# Reading a nanobody interface through its substitutions

The target is a diamine N-acetyltransferase from an Anaerolineae bacterium: MALNLGDLYTGAHVKLTAPRAEDRESLARWSHDAEFQRLLFMNFVRPQPPDFFQLPKEEDNLKYIVFHLRTVSEEKFIGFANLWGFNWSSQSCMLAIGIGEPDFRGRGYGTEGLDLLVSYAFRELNMHRVGLVVFAFNERALHVYERYGFVHEGRIREGNYRDGSYFDVIQMGILRPEWEHRSKNG

The starting binder is a nanobody (VHH): QVQLVESGGGLVQPGGSLRLSCAASGSISSFPEVGWYRQAPGEQRESVASMILSVNYNYADSVKGRFTISRDNAKNTVALQMNSLKPEDTAVYYCHALTMVYGLFLEYWGQGTQVTVSS

Structure prediction before any mutation:
Amino acid sequence: MALNLGDLYTGAHVKLTAPRAEDRESLARWSHDAEFQRLLFMNFVRPQPPDFFQLPKEEDNLKYIVFHLRTVSEEKFIGFANLWGFNWSSQSCMLAIGIGEPDFRGRGYGTEGLDLLVSYAFRELNMHRVGLVVFAFNERALHVYERYGFVHEGRIREGNYRDGSYFDVIQMGILRPEWEHRSKNG
Amino acid sequence: QVQLVESGGGLVQPGGSLRLSCAASGSISSFPEVGWYRQAPGEQRESVASMILSVNYNYADSVKGRFTISRDNAKNTVALQMNSLKPEDTAVYYCHALTMVYGLFLEYWGQGTQVTVSS
């Protein structure tokens, strides 16, 4: 088998990039969007100043990998794409992804970023499995993950409490053979 | 700020058992990864056991079969059951939690609890 020389970081419309110091302003702005935060963050949410958001440390590269999603056309910082929860001996990790810029939500950028991130985990990091969690009420994200090929693996009943109610947390995963065959027939 | 407080350390004879507990000031269920590290004098801090979303469990080779990590979300605690203790298990044991805020990962550490295994 020949080495696949296709670009690991760049899709048609979005690309995986390193975090930049100026991105902190956008992250702070997104932290003022409580609805966005509640779709993604399992702990209580609050607005944050730009200085709260630090660049990843080199020493943490085996614990988590952070990409910032930018548009190919204008280099606009629109979201984040992370790998975390590594079990290197089992070749397993988790992902987290989100589009922070409101005008870029629901337009396919998140799906393309997801594909880049999952492909990176399988191709460069040699993972066998990529998992995620998503709130049961986040129907858009559930639909995106299901269409991509993620399989429902579990449900943490009443794992999140907000506005006087408990909500479930859905666990999903995709295996390398499933990823290799998702766009092929036979 | 999230605070983690360990308890259950102490002096024990070889072959004995201890149960460490870690209480959190915030919801422990909101931490995707929780675990225990230890540090012996003059050594680097090392991972002992970790739990990712209550489905993935990692143990250092030196403790497999003897130590068990568990989480009780109702009591908001993480525990480390340590059986068949050996002198080389002597160390300060630290509770550790990892969470993320968008692309930022935050680590929290307890103050540590001493475990001494000696006759």

The site includes a largely aromatic patch on the target (F36, F52, F53, F80), a neighbouring surface formed by Y64, V66, N82 and W84, and polar residues such as N43, K63 and N87. All three binder CDR loops reach it. Numbering is sequential along each chain and follows no antibody scheme.

Every structure and effect here comes from computational prediction, with nothing measured. Each step alters the parent, the best design so far. Substituted residues always belong to the binder, and the partners they touch belong to the target.

## Step 1: L53→F and N56→D

Problem: In CDR2, L53 rests on the target's W84, M94 and V133, while N56 grazes S92. Are L53→F and N56→D favourable or unfavourable for predicted binding?

Solution: Neither; the pair looks neutral, and the parent stays. F53 keeps W84 and V133 and exchanges M94 for M42, while D56 finds no steady partner. Trading one methionine contact for another plausibly changes little.

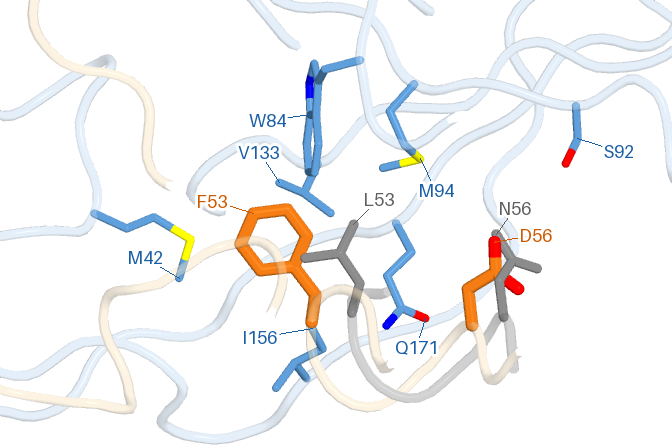
L53→F and N56→D near target M42, W84, M94 and V133, with old side chains gray, new ones orange and target residues blue. In every panel, a dashed line is a polar contact in that particular model; the text follows the consensus of the predictions, so the two can differ.

## Step 2: Y57→N and G103→K

Problem: Y57 in CDR2 brushes the target's N87, and G103 in CDR3 lightly touches V66, F80 and N82. For predicted binding, is Y57→N with G103→K an improvement or a regression?

Solution: A regression, so the parent stays. The variant has no reliable placement on the target. A long, charged lysine may not fit where glycine sat, but that is only a guess.

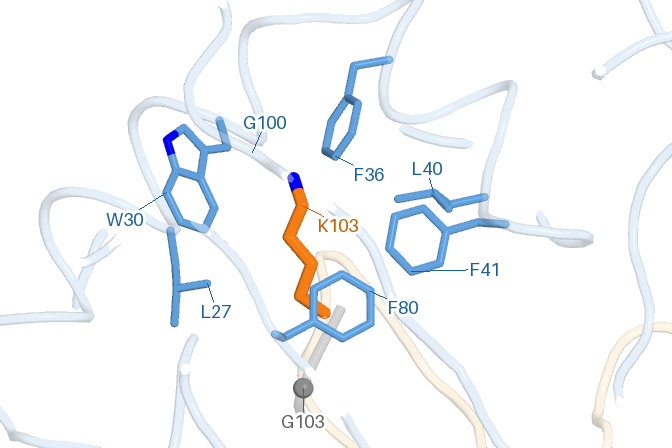
G103→K with target L27, W30, F36, F41 and F80.

## Step 3: P32→K, I52→Y, L98→I and L104→A

Problem: P32 in CDR1 and I52 both lean on the target's W84, with I52 also meeting G85. In CDR3, L98 contacts Y64, and L104 contacts F52 and F53. How is a variant with all four substitutions predicted to fare?

Solution: It fares far worse and is dropped. Its position on the target is uncertain, so contacts cannot explain the result, though crowding around W84 is one possibility.

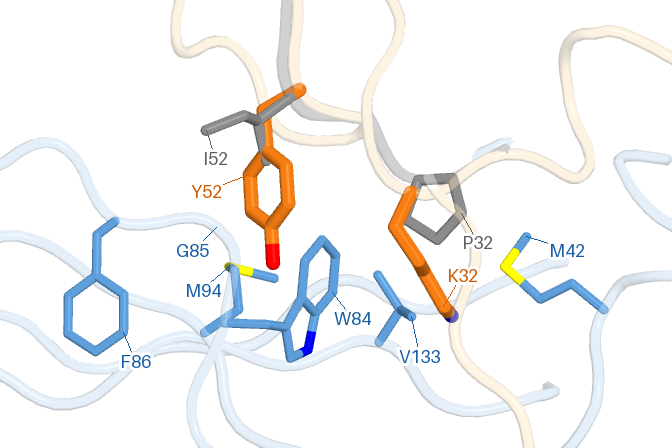
I52→Y and P32→K, laid onto the parent's pose, with target M42, W84, G85 and M94.

## Step 4: N56→R and Y102→L

Problem: N56 skims the target's S92. Y102 in CDR3 lies against S31, F36, Q37, F53 and F80 and hydrogen-bonds to Q37. Would N56→R with Y102→L tighten or loosen the predicted grip?

Solution: Tighten it greatly, making this the new parent. L102 gives up Q37 but reaches L27 and W30, suggesting that leucine suits this hydrophobic pocket. R56 hydrogen-bonds to S92 and meets M94, although it sits near the like-charged R129. Binder S30 and E107 also gain hydrogen bonds, to target N43 and Y64 respectively. Neither substitution can take sole credit.

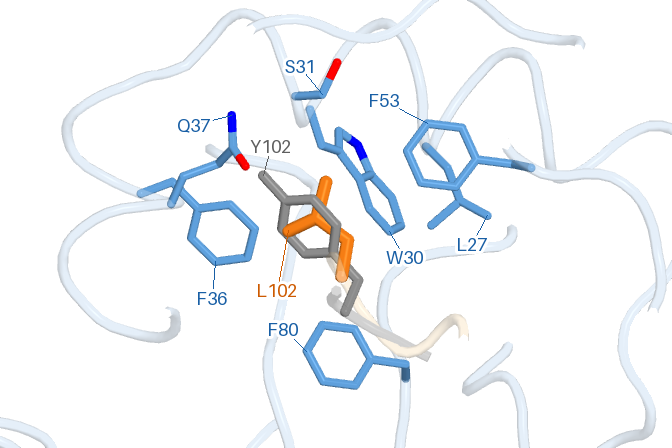
Y102→L among target L27, W30, S31, F36, Q37, F53 and F80.

## Step 5: M100→H and L104→V

Problem: In CDR3, M100 rests on the target's W84, and L104 on F52 and F53. Do M100→H and L104→V reduce the predicted hold?

Solution: Yes, the hold is reduced, and the parent stays. H100 only skims F41, W84 and A96, and the shorter V104 loses F52. Binder E107 also stops packing against target K63. Thinner packing is the likely cost.

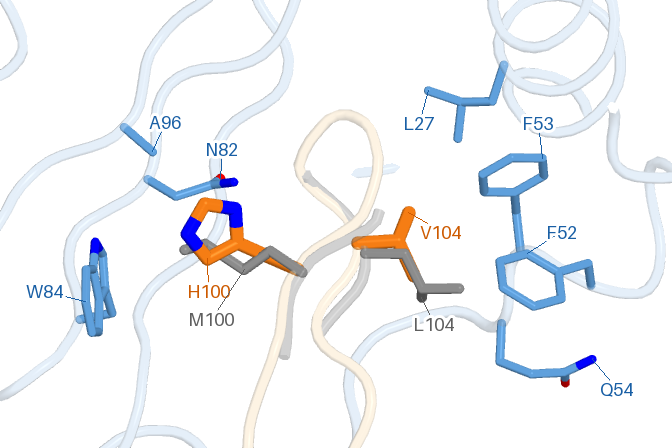
L104→V and M100→H with target F52, F53, W84 and A96.

## Step 6: E33→Q and V34→I

Problem: In CDR1, E33 just reaches the target's W84 and G85, and V34 has no steady partner. Is E33→Q with V34→I a predicted gain, a loss or neutral?

Solution: A gain, and both substitutions carry forward. Their contacts are unchanged, though binder V55 now packs against target I156. Removing a charge near W84 or subtly reshaping the loop might help, but the contacts do not settle the cause.

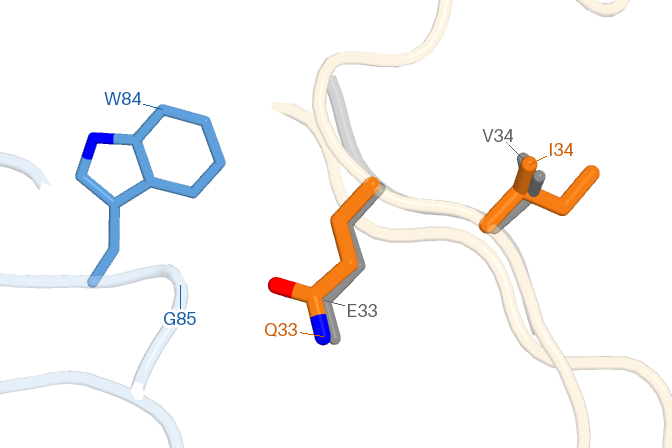
E33→Q and V34→I with target W84 and G85.

## Step 7: V55→I and R56→S

Problem: In CDR2, V55 touches the target's I156 and Q171. In this parent, R56 forms a salt bridge with E153 while lying against the positive R129. Are V55→I and R56→S favourable or unfavourable for predicted binding?

Solution: Neither; they look neutral, and the parent stays. I55 keeps only Q171, and S56 has no lasting contact. Arginine's attraction and repulsion may roughly cancel, which hints that L102 mattered more in step 4.

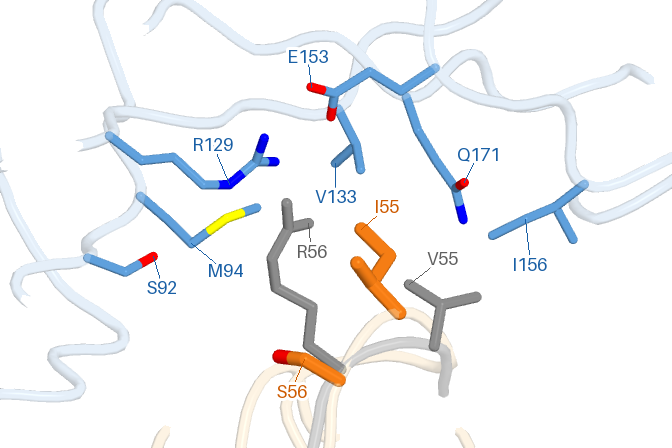
V55→I and R56→S with target R129, E153, I156 and Q171.

## Step 8: P32→F, L98→F, F105→S and E107→K

Problem: P32 contacts the target's W84, and L98 contacts Y64. In CDR3, F105 spans Y64, V66, N82 and W84. E107 touches Y64 and forms a salt bridge with K63, near the negative D60. Is this variant a predicted improvement or a regression?

Solution: A large regression, so it is dropped. F32 adds M42, F98 adds W84, and K107 moves the salt bridge to D60, but S105 keeps only Y64. The additions probably cannot make up for the missing ring at 105.

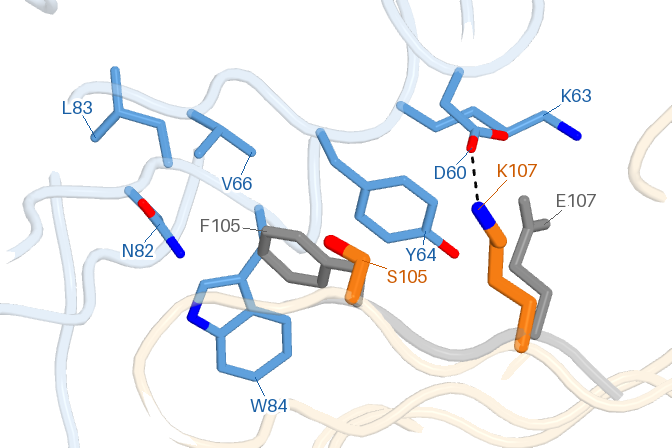
E107→K and F105→S with target D60, K63, Y64, V66, N82 and W84.

## Step 9: F31→Y and L104→F

Problem: F31 in CDR1 has no steady target contact, while L104 lies on the target's F52 and F53. How is F31→Y with L104→F predicted to fare against the parent?

Solution: About equally, so the parent stays. Y31 still has no partner, and F104 keeps both aromatic neighbours and adds Q54. Position 104 seems to have room for a ring without clearly profiting from it.

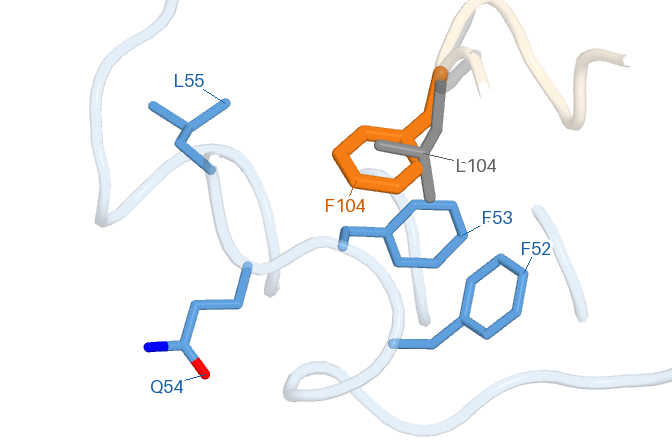
L104→F beside target F52, F53 and Q54.

## Step 10: S30→E, N58→S, L98→T and F105→Y

Problem: S30 in CDR1 hydrogen-bonds to the target's N43, and N58 in CDR2 to N87 and the F86 backbone. L98 touches Y64, and F105 covers Y64, V66, N82 and W84. Would these substitutions tighten or loosen the predicted grip?

Solution: Loosen it greatly; the parent stays. E30 keeps the N43 bond, but S58 misses the F86 backbone and T98 loses Y64. Y105 touches only K63 and Y64, perhaps because its hydroxyl fits poorly where the plain ring lay. Several losses may contribute.

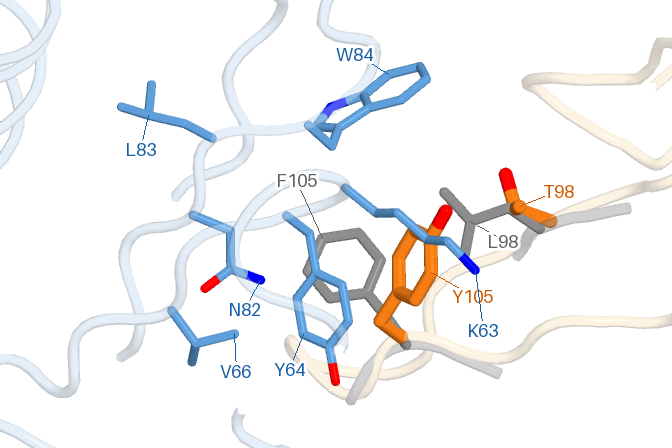
F105→Y and L98→T with target K63, Y64, V66, N82 and W84.

## Step 11: P32→W, N58→F, L102→I and E107→L

Problem: P32 meets the target's W84, N58 bonds to F86 and N87, L102 occupies the pocket by W30, F36 and F53, and E107 pairs with K63. Do these substitutions reduce the predicted hold?

Solution: Yes, sharply, and the parent stays. W32 adds A96, while binder M100 loses target W84. I102 trades F53 for Q37 and F41. F58 and L107 still touch the target, but their nonpolar side chains cannot supply the hydrogen bonds or salt bridge, which likely matters.

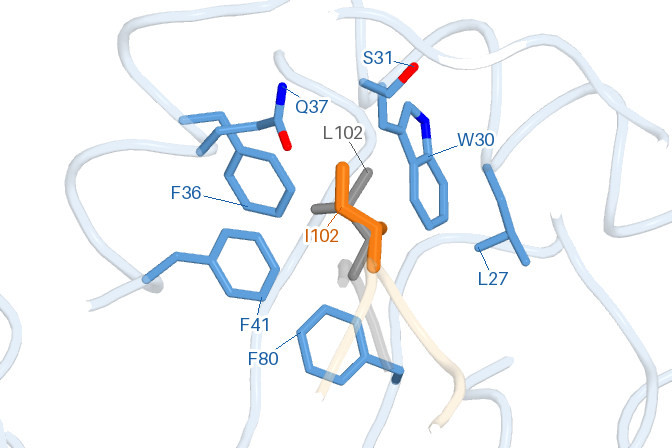
L102→I among target W30, S31, F36, Q37, F41 and F80.

## Step 12: L104→N and F105→L

Problem: L104 sits on the target's F52 and F53, and F105 on Y64, V66, N82 and W84. Is L104→N with F105→L a predicted gain, a loss or neutral?

Solution: A loss, so the parent stays. N104 gives up F52 and bonds to the Q54 backbone. L105 loses V66 and W84, suggesting that leucine is too small to cover this surface.

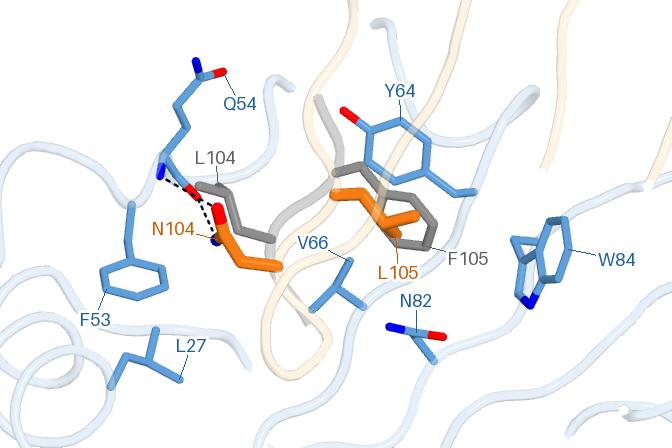
F105→L and L104→N with target F53, Q54, Y64, V66, N82 and W84.

## Step 13: S30→N, P32→A, T99→E and L104→Q

Problem: S30 bonds to the target's N43, P32 rests on W84, T99 in CDR3 has no steady partner, and L104 touches F52 and F53. Are these substitutions favourable or unfavourable for predicted binding?

Solution: Favourable, and all four enter the new parent. N30 both bonds to and packs against N43, A32 keeps W84, and E99 remains without a partner. Q104 leaves F52, keeps F53, reaches L27 and hydrogen-bonds to H68. Glutamine's length and polar tip may suit this spot, though its share of the gain is unknown.

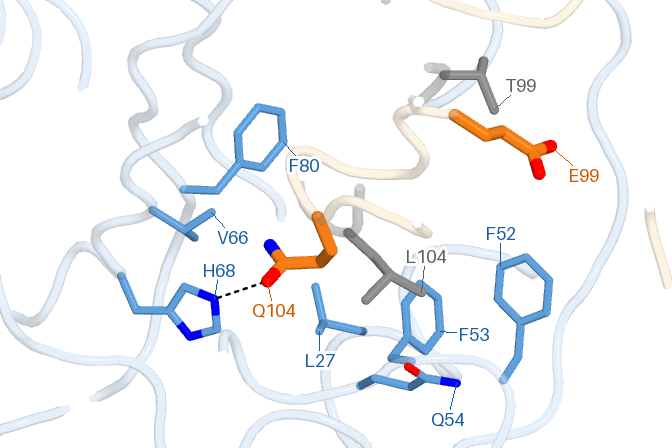
L104→Q and T99→E with target L27, F52, F53 and H68.

## Step 14: N30→V, V55→T, N58→L and L102→Y

Problem: N30 bonds to the target's N43, V55 touches I156 and Q171, and N58 bonds to F86 and N87. L102 nestles among L27, W30, S31, F36 and F53. Is this variant a predicted improvement or a regression?

Solution: A large regression, and it is dropped. T55 gains a hydrogen bond to Q171, but V30 and L58 lose theirs. Y102 leaves L27, W30 and F36 for neighbours including Q37, Q48 and the R46 backbone. Lost bonds and a poorly filled pocket probably combine.

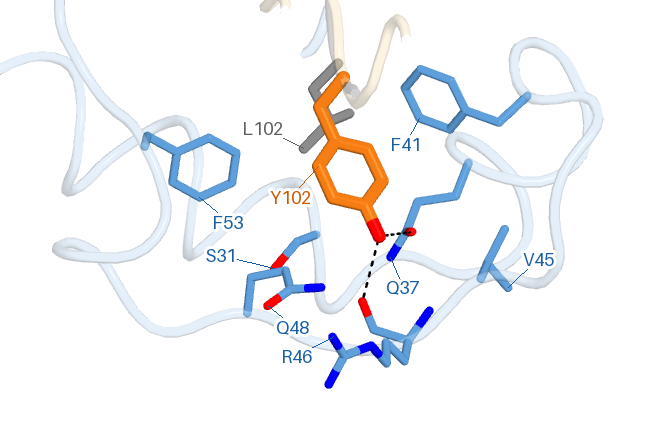
L102→Y with target S31, Q37, F41, R46, Q48 and F53.

## Step 15: L53→N, N58→T, M100→S and Q104→Y

Problem: L53 lies on the target's F41, W84 and V133, and M100 on W84 and A96. N58 bonds to F86 and N87, and Q104 to H68. How is this variant predicted to fare?

Solution: It fares far worse, and the parent stays. Y104 preserves the H68 bond, but N53 loses F41, T58 merely brushes N87, and S100 only skims F41. Weaker packing around W84 and the missing bonds at 58 are likely causes.

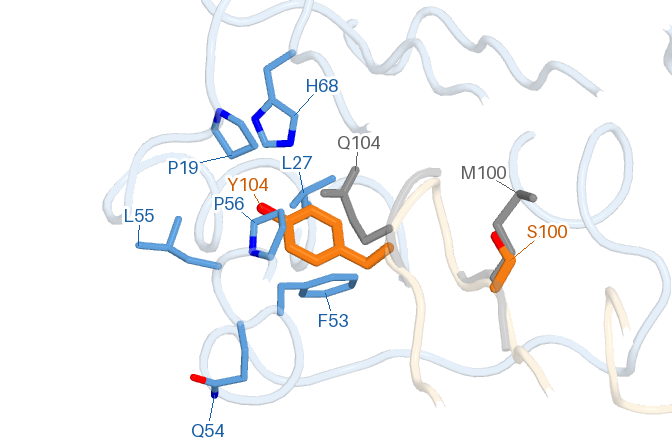
Q104→Y and M100→S with target L27, F53, Q54 and H68.

## Step 16: S29→H and F105→W

Problem: S29 in CDR1 hydrogen-bonds to the target's N43, and F105 covers Y64, V66, N82 and W84. Would S29→H with F105→W tighten or loosen the predicted grip?

Solution: Loosen it, so the parent stays. H29 loses N43, and W105 loses V66 and N82. Binder M100 also comes away from target W84, so the larger ring may disturb the loop's fit.

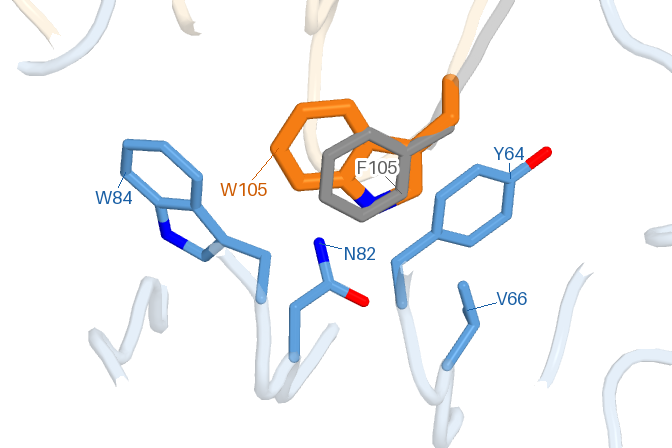
F105→W against target Y64, V66, N82 and W84.

## Step 17: R56→T, N58→H, L102→F and E107→Y

Problem: R56 sits near the target's R129, N58 bonds to F86 and N87, L102 fills the pocket by L27 and W30, and E107 pairs with K63. Do these substitutions reduce the predicted hold?

Solution: Yes, greatly, and the parent stays. T56 grazes Q171, H58 loses the hydrogen bonds, and Y107 loses the salt bridge. F102 leaves L27 but adds Q37, F41 and F80, while binder G103 and Q104 lose their bonds to target N82 and H68. The extra packing apparently cannot replace these polar links.

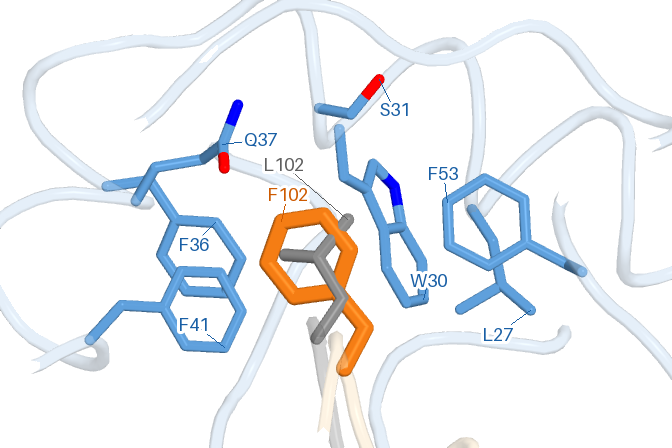
L102→F among target L27, W30, F36, Q37, F41 and F53.

## What this target wants

The best design comes from step 13 and carries S30→N, P32→A, E33→Q, V34→I, N56→R, T99→E, Y102→L and L104→Q. Its interface is confidently modelled, and it is predicted to bind far better than the start.

Its sequence is: QVQLVESGGGLVQPGGSLRLSCAASGSISNFAQIGWYRQAPGEQRESVASMILSVRYNYADSVKGRFTISRDNAKNTVALQMNSLKPEDTAVYYCHALEMVLGQFLEYWGQGTQVTVSS

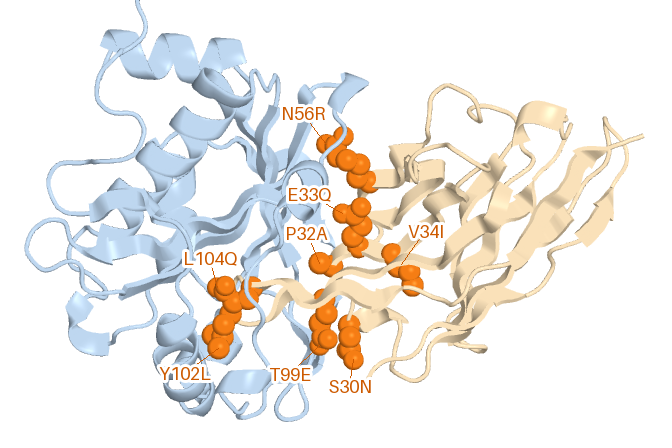
The final complex, with the target pale blue, the binder pale orange and side chains that differ from the start as orange spheres.

The predictions favor a hydrophobic core built mainly from CDR3: leucine at binder position 102 in the target's L27, W30 and F36 pocket, and phenylalanine at 105 across Y64, V66, N82 and W84. Every replacement at 105 loses V66 and belongs to a poorer variant. Nonpolar binder residues I52, L53 and M100 surround target W84, with a small residue at 32, while binder L98 covers target Y64.

Around this core, the predictions favor specific polar partners. Binder N58 bonds to target N87 and the F86 backbone, and every variant replacing it fares far worse. Binder S29 and N30 bond to target N43, Q104 to H68 and the G103 backbone to N82, while E107 pairs with K63. Binder positions 31, 55, 56 and 104 appear more tolerant.

The changes to avoid seem to be bulk at binder position 32, lysine at 103, resizing 105, shrinking 100, and trading the polar links at 58 and 107 for packing alone. Because substitutions always come in groups here, each preference remains an inference.